Client: What is the target, and where does the binder sit on it?

Consultant: It is a HIRAN domain-containing protein from Paenibacillaceae. The site spans strands and loops, with a few helix residues.

Client: Here is the target sequence: MGSSGIGSFGDLKTPSNNELCLRTMKEVLLEEVSLSQYFGNHTDVPPKNHPVEVSSSTINGRIVVISSNNLEIIGYMPSRFSYLLGCMKKGHNYVGNVIFSTNVPIPKVMVNLDAN

And the starting binder, a nanobody: DVQLVESGGGLVQPGGSLRLSCAASGFTFSTANMGWFRQAPGKEREFIGAISSTGDNTYYAVSEKGRFTISRDNSKNTLYLQMNSLRPEDTAVYYCAAKVTFTGSVILARYYDYWGQGTLVTVSS

Folding the sequences together gives this model.
Amino acid sequence: MGSSGIGSFGDLKTPSNNELCLRTMKEVLLEEVSLSQYFGNHTDVPPKNHPVEVSSSTINGRIVVISSNNLEIIGYMPSRFSYLLGCMKKGHNYVGNVIFSTNVPIPKVMVNLDAN
Amino acid sequence: DVQLVESGGGLVQPGGSLRLSCAASGFTFSTANMGWFRQAPGKEREFIGAISSTGDNTYYAVSEKGRFTISRDNSKNTLYLQMNSLRPEDTAVYYCAAKVTFTGSVILARYYDYWGQGTLVTVSS
């Protein structure tokens, strides 16, 4: 319901790369949270609603998500989002918040991110 | 009243270096994330980098990788930007900004609460 069929695509094809740069990313489960700077410093995960943003810098080619409050790395974006590197070079930024996090049975952090 | 006052701008030849300072007053400097931005004529304001309130973490725009260093001295309420290997493309007005809220973003200018007047850096032979 709601947003389905939003795009009358002008040529009836899949979205272009520019359209992908504008998509909201929902329910993204971050990787390597237990090894992150944030977890190392706090022995805990950031709570729901904690502000986050995608770093334009990478670590070993991987896209990281940082806390907007203290600039600590929380985790990595899954590889399916590697296209964001090109988007950020074009000037797109991605900000959002934690929508779910838990320490048990292992640390997990899930975020929503919007293009800006 | 909150004040952020940048200094250290000027004319420098390509390949040169400059160190900008930002003197802060009217708020608790040690609790704010700080950022540097610049605006070249005819262009939108551009994020350069940010530093956490403690100074423990820094974050830089990709375009500034390795040439610029942000630091702060909380005992002097001062933010610094060391700029090396300057290029004509670095010509701009440079702004320091303070983010005292714990919401939003450190990379987006609209989330910064206080702004300096700027200092002009001109890189030209």
């Amino acid at each position: 319901m709601g947003s389905s069929g939003i795009g009358s695509f002008g040529d009836l094809k899949t979205p272009s790369n520019n359209e992908l740069c504008l998509r909201t990313m929902k329910e993204v489960l971050l990787e390597e949270v237990s090894l992150s700077q944030y977890f190392g410093n706090h022995t805990d995960v950031p709570p729901k609603n904690h502000p986050v943003e995608v770093s334009s810098s990478t670590i070993n080619g991987r896209i990281v998500v940082i806390s907007s409050n203290n600039l600590e790395i929380i985790g990595y974006m899954p590889s399916r989002f590697s296209y964001l590197l090109g988007c950020m070079k074009k000037g797109h930024n991605y900000v959002g918040n934690v929508i779910f996090s838990t320490n048990v049975p292992i640390p997990k952090v899930m975020v929503n991110l919007d293009a800006n | 009243d909150v004040q952020l006052v940048e200094s250290g701008g000027g004319l420098v030849q390509p390949g040169g270096s400059l160190r900008l300072s930002c003197a802060a007053s009217g708020f608790t400097f040690s609790t704010a994330n700080m950022g540097w931005f610049r605006q070249a004529p005819g262009k939108e304001r551009e994020f350069i980098g940010a530093i956490s309130s403690t100074g423990d973490n820094t974050y830089y725009a990709v375009s500034e990788k390795g040439r610029f260093t942000i630091s702060r001295d909380n005992s002097k309420n001062t933010l610094y930007l060391q700029m090396n290997s300057l290029r004509p493309e670095d010509t701009a007005v440079y702004y320091c900004a303070a983010k005292v809220t714990f919401t939003g973003s450190v990379i987006l200018a609209r989330y910064y609460d206080y702004w300096g007047q700027g200092t002009l850096v001109t890189v030209s032979s």

Consultant: Numbering runs sequentially along each chain, not by an antibody scheme. All structures and outcomes here are model predictions, untested by experiment.

Client: The binder's Asn33 hydrogen-bonds to the backbone of target Asn69, and its Gly104 backbone to target Ser68. What do Asn33Ser and Gly104Ala do?

Consultant: The design scores far below the start, with no reliable placement on the target. Serine may be too short, or alanine may crowd the CDR3 loop, but the effects cannot be separated.

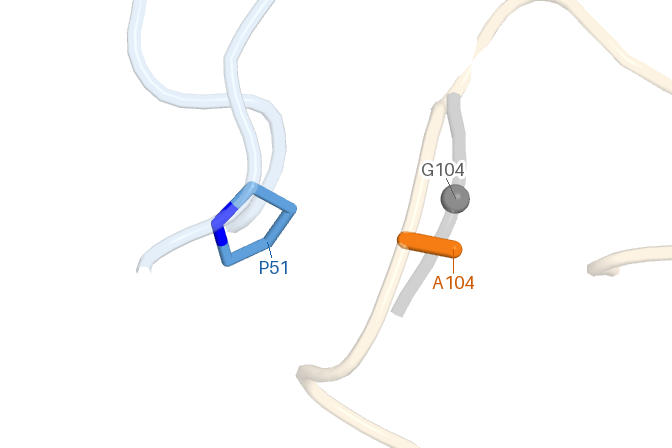
Gly104Ala is shown with target Pro51, with the old side chain in gray, the new in orange and the target in blue. Each close-up shows one of several predicted models, with close polar atoms joined by dashes; the description keeps to bonds found in a majority of the models.

Client: And Gly104Asp alone, at that same contact with target Ser68?

Consultant: Computed binding goes down sharply, and no convincing complex forms. The loop probably needs glycine's small size or backbone freedom.

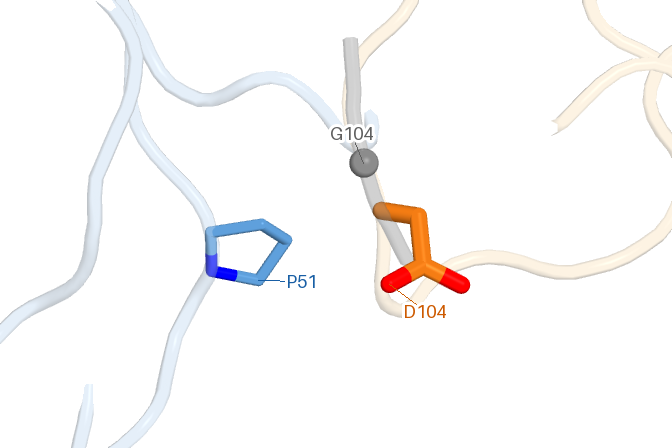
Gly104Asp appears with target Pro51.

Client: In CDR2, Asn57 hydrogen-bonds to the target's Gln37 and Asn70 backbone, and rests against its Leu71. What about Asn57Lys?

Consultant: It scores far below the start, leaving the binder's position uncertain. A short amide both donates and accepts hydrogen bonds, which the long, donor-only lysine likely cannot mimic.

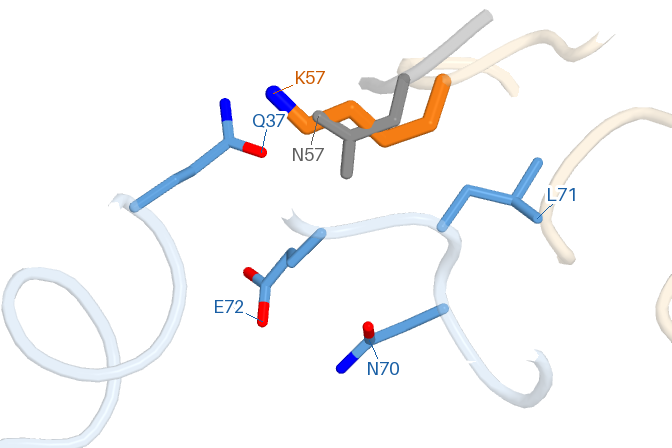
Asn57Lys is shown among target Gln37, Asn70, Leu71 and Glu72.

Client: Binder Tyr59 lies against target Ser55 and Ile66 and bonds to the Ser56 backbone. Binder Ile107 touches target Glu53 and Asn93, its backbone bonding to Glu53. How do Tyr59Gln and Ile107Gln fare?

Consultant: Computed binding goes up, and this becomes the working design. Gln59 hydrogen-bonds to target Ser55, and Gln107 to target Glu53 and the Val54 backbone. Binder Asn33 gains a bond to the target's Ser68 backbone, while binder Leu108 leaves target Val95. Amides plausibly suit this polar surface, though neither replacement earns the credit alone.

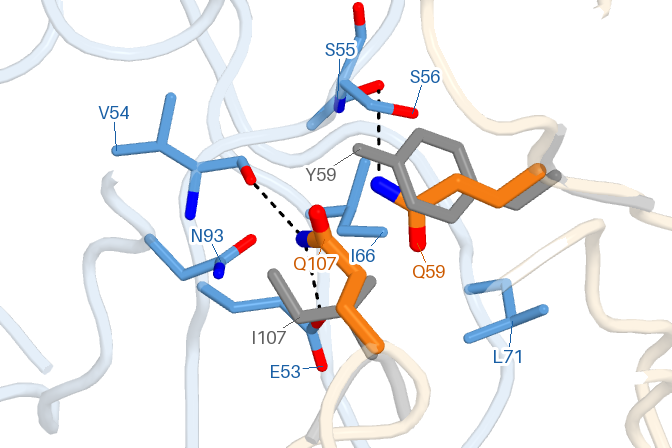
Tyr59Gln and Ile107Gln are shown with target Glu53, Val54, Ser55, Ser56 and Ile66.

Client: With Gln107 now bonded to target Glu53 and Val54, what does Gln107His do?

Consultant: It scores above the working design and is carried forward. His107 hydrogen-bonds to target Glu53 and Ser56 and leans on Ser56. Binder Gln59 adds a bond to that serine's backbone, and framework Val62 reaches target Met88 and Lys89. The rigid ring may bridge Glu53 and Ser56 better than a flexible amide.

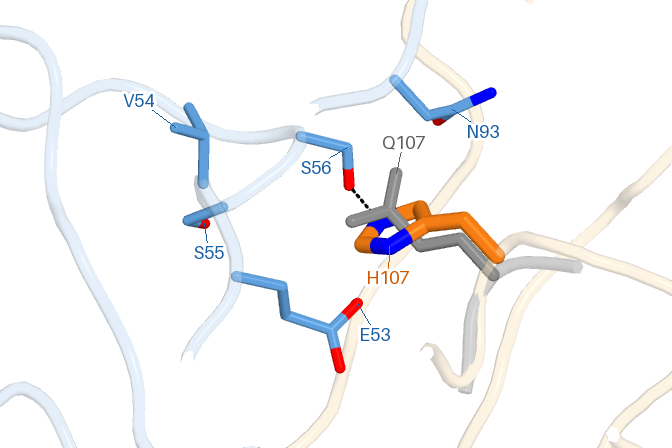
Gln107His appears with target Glu53, Val54, Ser55, Ser56 and Asn93.

Client: Binder Ser105 hydrogen-bonds to target Glu53 and touches Val95, while binder Arg110 bonds to target Asn116. What follows from Ser105Asp with Arg110Ile?

Consultant: Computed binding goes down steeply, and the binder shifts. Asp105 lies near the negative charge of target Glu53, and Ile110 has no lasting partner. Repulsion and the lost Asn116 bond could both contribute.

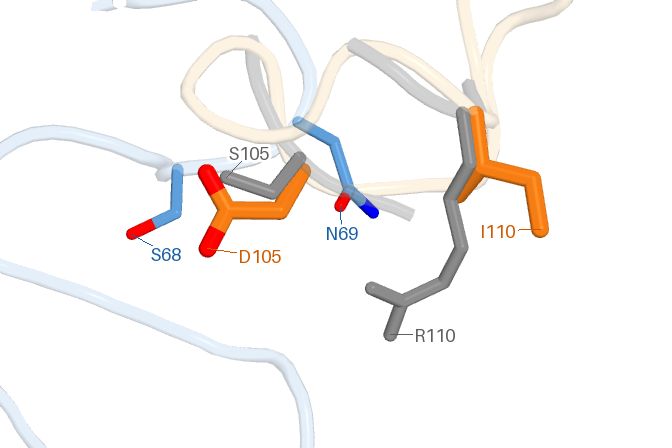
Ser105Asp and Arg110Ile are shown with target Ser68 and Asn69, the old binder overlaid on the new pose.

Client: Binder Ser52 sits against target Asn70 and Leu71. Binder Val106 also touches Leu71, and its backbone bonds to target Glu53. What about Ser52Val with Val106Arg?

Consultant: The pair scores far below the working design, with no dependable docking. Either a branched valine or a long, charged arginine might overfill the space around target Leu71.

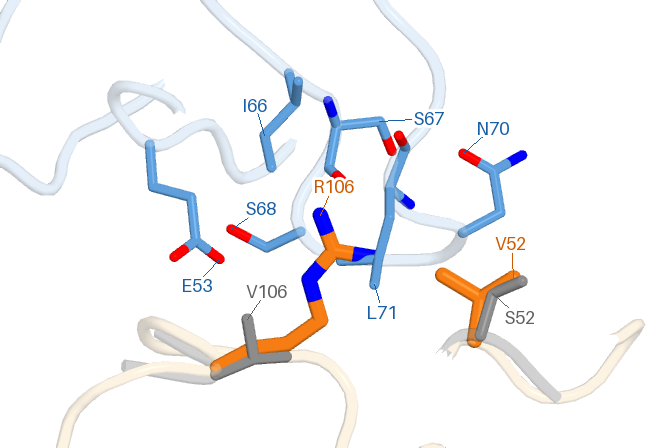
Ser52Val and Val106Arg are overlaid on the earlier pose, with target Glu53, Ser68, Asn70 and Leu71.

Client: Gly104Leu and Ser105His alter the binder residues that meet target Ser68, Glu53 and Val95. What happens?

Consultant: Computed binding goes far down, and no clear arrangement emerges. Added bulk probably disrupts this stretch of CDR3, consistent with the other Gly104 replacements, although histidine may share the blame.

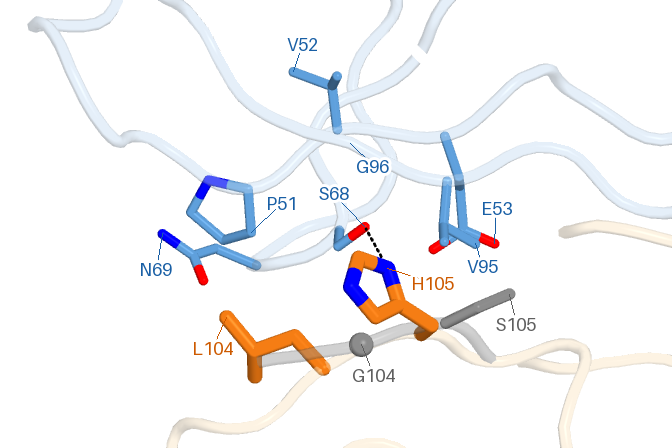
Gly104Leu and Ser105His appear with target Pro51, Glu53, Ser68 and Val95.

Client: And Ser52Phe with Arg110Gln, where the serine touches target Asn70 and Leu71 and the arginine bonds to target Asn116?

Consultant: This scores far below the working design and cannot be placed reliably. The ring may not fit where serine does, and glutamine may fall short of Asn116.

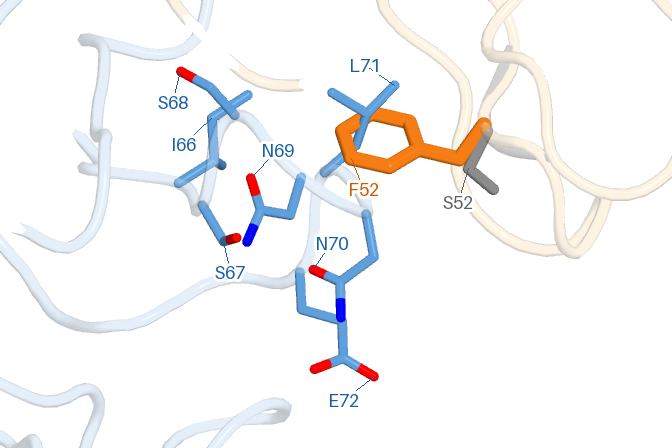
Ser52Phe is overlaid on the earlier pose, with target Ile66 through Glu72.

Client: Binder Asn33 now bonds to the backbone of target Ser68 and Asn69. How does Asn33Asp do?

Consultant: Computed binding goes down a long way. The binder moves, and Asp33 merely touches target Asn70. Aspartate matches asparagine in size but lacks its hydrogen-bond donor, which the target's backbone carbonyls likely require.

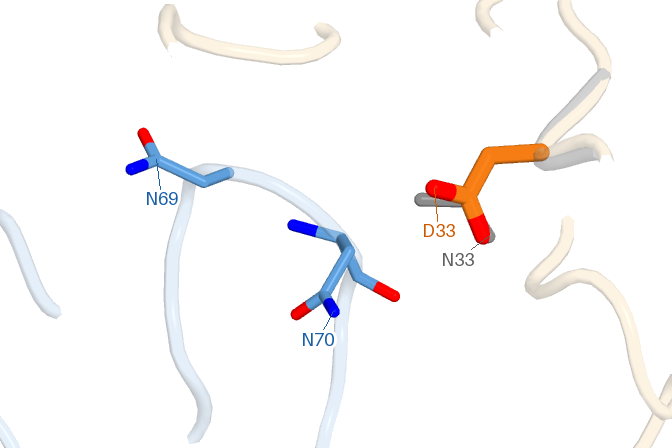
Asn33Asp is shown with target Asn69 and Asn70, the old binder overlaid on the new pose.

Client: What about Ser52Gln and Val106Ile, at the binder positions that both contact target Leu71?

Consultant: Together they score far below the working design. Gln52 bonds to target Gln37 and the Asn70 backbone, and Ile106 pairs backbone to backbone with target Ser68. But the binder shifts, and its Asn57 loses its hold on target Asn70 and Leu71. The larger residues seem to make new bonds at the expense of existing ones.

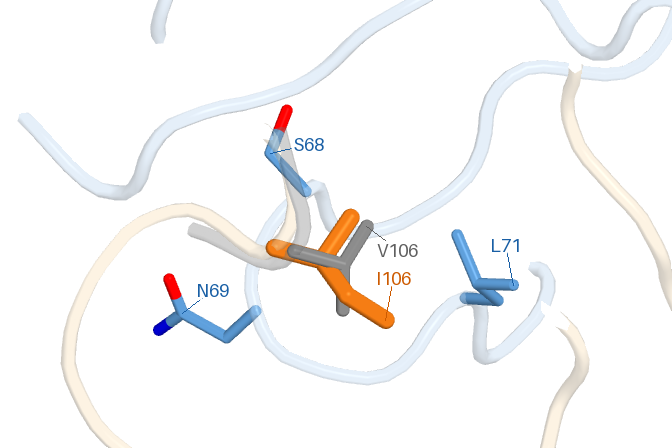
Val106Ile is shown with target Ser68, Asn69 and Leu71, the old binder overlaid on the new pose.

Client: Binder Gln59 bonds to target Ser55 and Ser56 and touches Ile66, while binder Phe102 rests on target Asn69. What do Gln59Tyr and Phe102Pro give?

Consultant: Computed binding goes down. Tyr59 contacts target Ser55, Ile66 and Leu71, bonding to the Leu71 backbone instead of the serines. Pro102 still touches Asn69. The lost serine bonds may matter, but proline could also strain the loop.

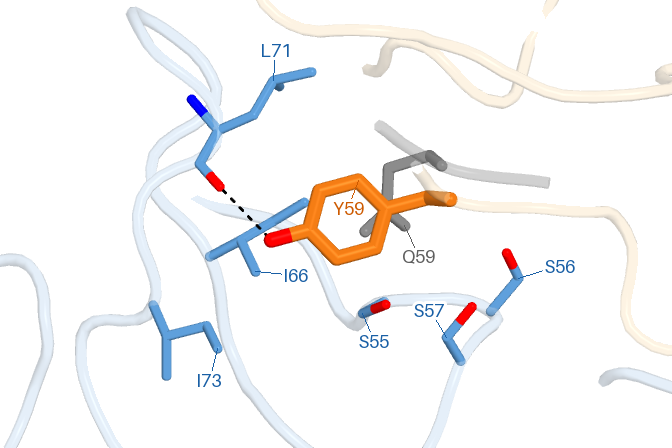
Gln59Tyr appears with target Ser55, Ser56, Ile66 and Leu71.

Client: And Ser52Phe with Ser105Ile? The first serine meets target Asn70 and Leu71, the second target Glu53 and Val95.

Consultant: That scores far below the working design, without a trustworthy complex. Isoleucine has no hydroxyl for Glu53, and phenylalanine may again cause crowding.

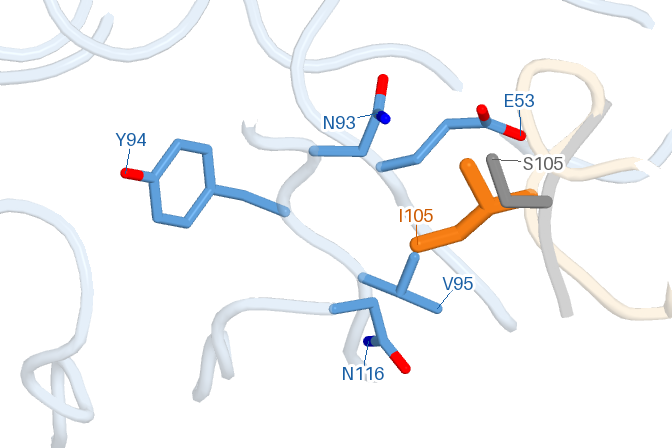
Ser105Ile is overlaid on the earlier pose, with target Glu53, Asn93, Val95 and Asn116.

Client: Binder Phe102 touches target Asn69, and binder His107 bonds to target Glu53 and Ser56. What about Phe102Leu with His107Met?

Consultant: Computed binding is about level, so the working design stays. Leu102 keeps the Asn69 contact, and Met107 lies against Glu53 without histidine's hydrogen bonds. The contacts do not explain why the pair breaks even.

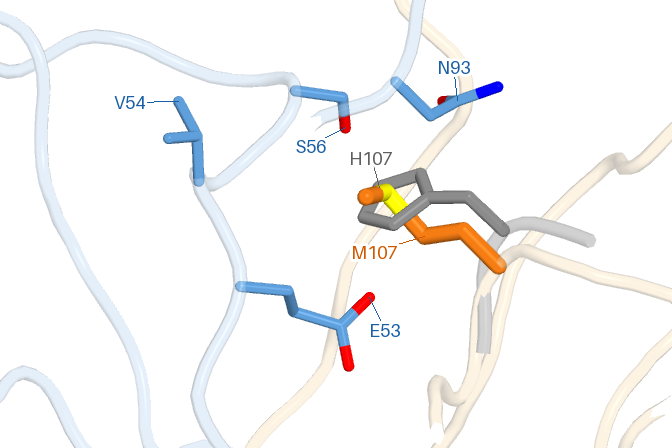
His107Met is shown with target Glu53, Val54, Ser56 and Asn93.

Client: How does Asn33Glu fare, given the asparagine's bonds to the target backbone at Ser68 and Asn69?

Consultant: It scores far below the working design. Glu33 only grazes the target loop from Ser68 to Leu71. Like serine and aspartate, it lacks the amide this position appears to need.

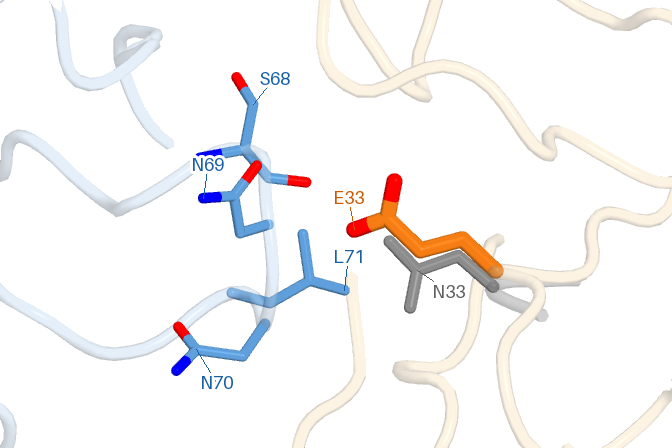
Asn33Glu appears with target Ser68, Asn69, Asn70 and Leu71.

Client: Binder Thr101 has no stable target contact, and its neighbor Phe102 rests on target Asn69. What do Thr101Arg and Phe102Lys do?

Consultant: Computed binding goes up, and both are kept. Arg101 also has no regular partner, and Lys102 still touches Asn69, so the contacts do not explain the gain. Longer-range attraction to acidic target residues is one possibility.

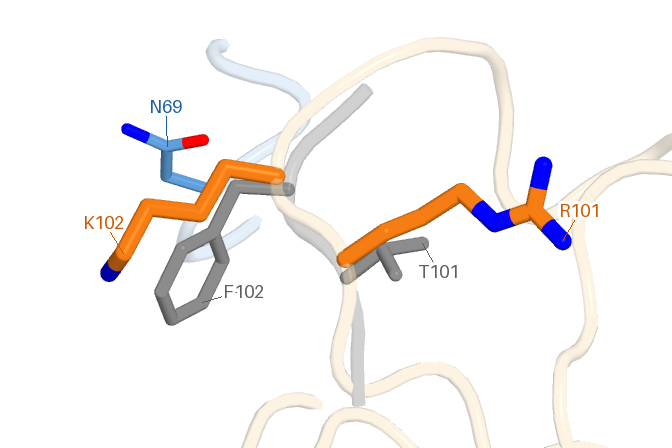
Thr101Arg and Phe102Lys are shown with target Asn69.

Client: Which design is best overall?

Consultant: The one carrying Tyr59Gln, Thr101Arg, Phe102Lys and Ile107His. It scores far above the start, with a confidently predicted interface. Its sequence is: DVQLVESGGGLVQPGGSLRLSCAASGFTFSTANMGWFRQAPGKEREFIGAISSTGDNTQYAVSEKGRFTISRDNSKNTLYLQMNSLRPEDTAVYYCAAKVRKTGSVHLARYYDYWGQGTLVTVSS

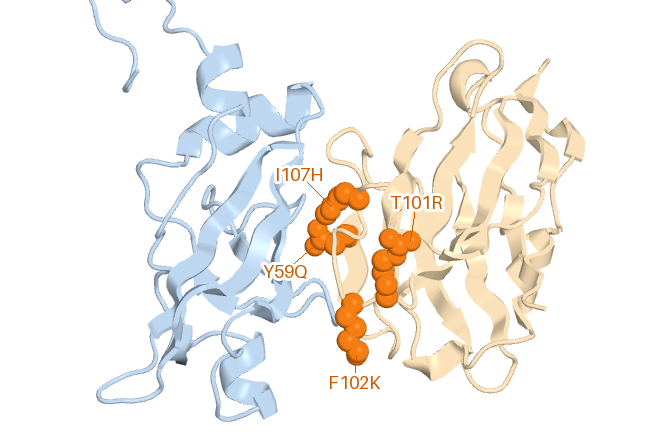
The final complex shows the target in pale blue and the binder in pale orange, with side chains that differ from the start as orange spheres.

Client: So what does this target want from a binder?

Consultant: The predictions favor neutral hydrogen-bonding side chains on the binder: Asn33 for the target's Ser68 and Asn69 backbone, Asn57 for its Gln37 and Asn70, and Gln59 for its Ser55 and Ser56. Histidine is favored over glutamine at binder position 107, facing target Glu53 and Ser56, though methionine holds level when paired with Leu102. Binder position 102 tolerates some variety, and positive residues at 101 and 102 help as a pair.

They also favor keeping the binder's Gly104 and, on evidence from paired replacements only, its compact Ser52, Ser105 and Val106, along with Arg110. They argue against acids at binder positions 33, 104 and probably 105, lysine at 57, and extra bulk at 52 or from 104 to 106.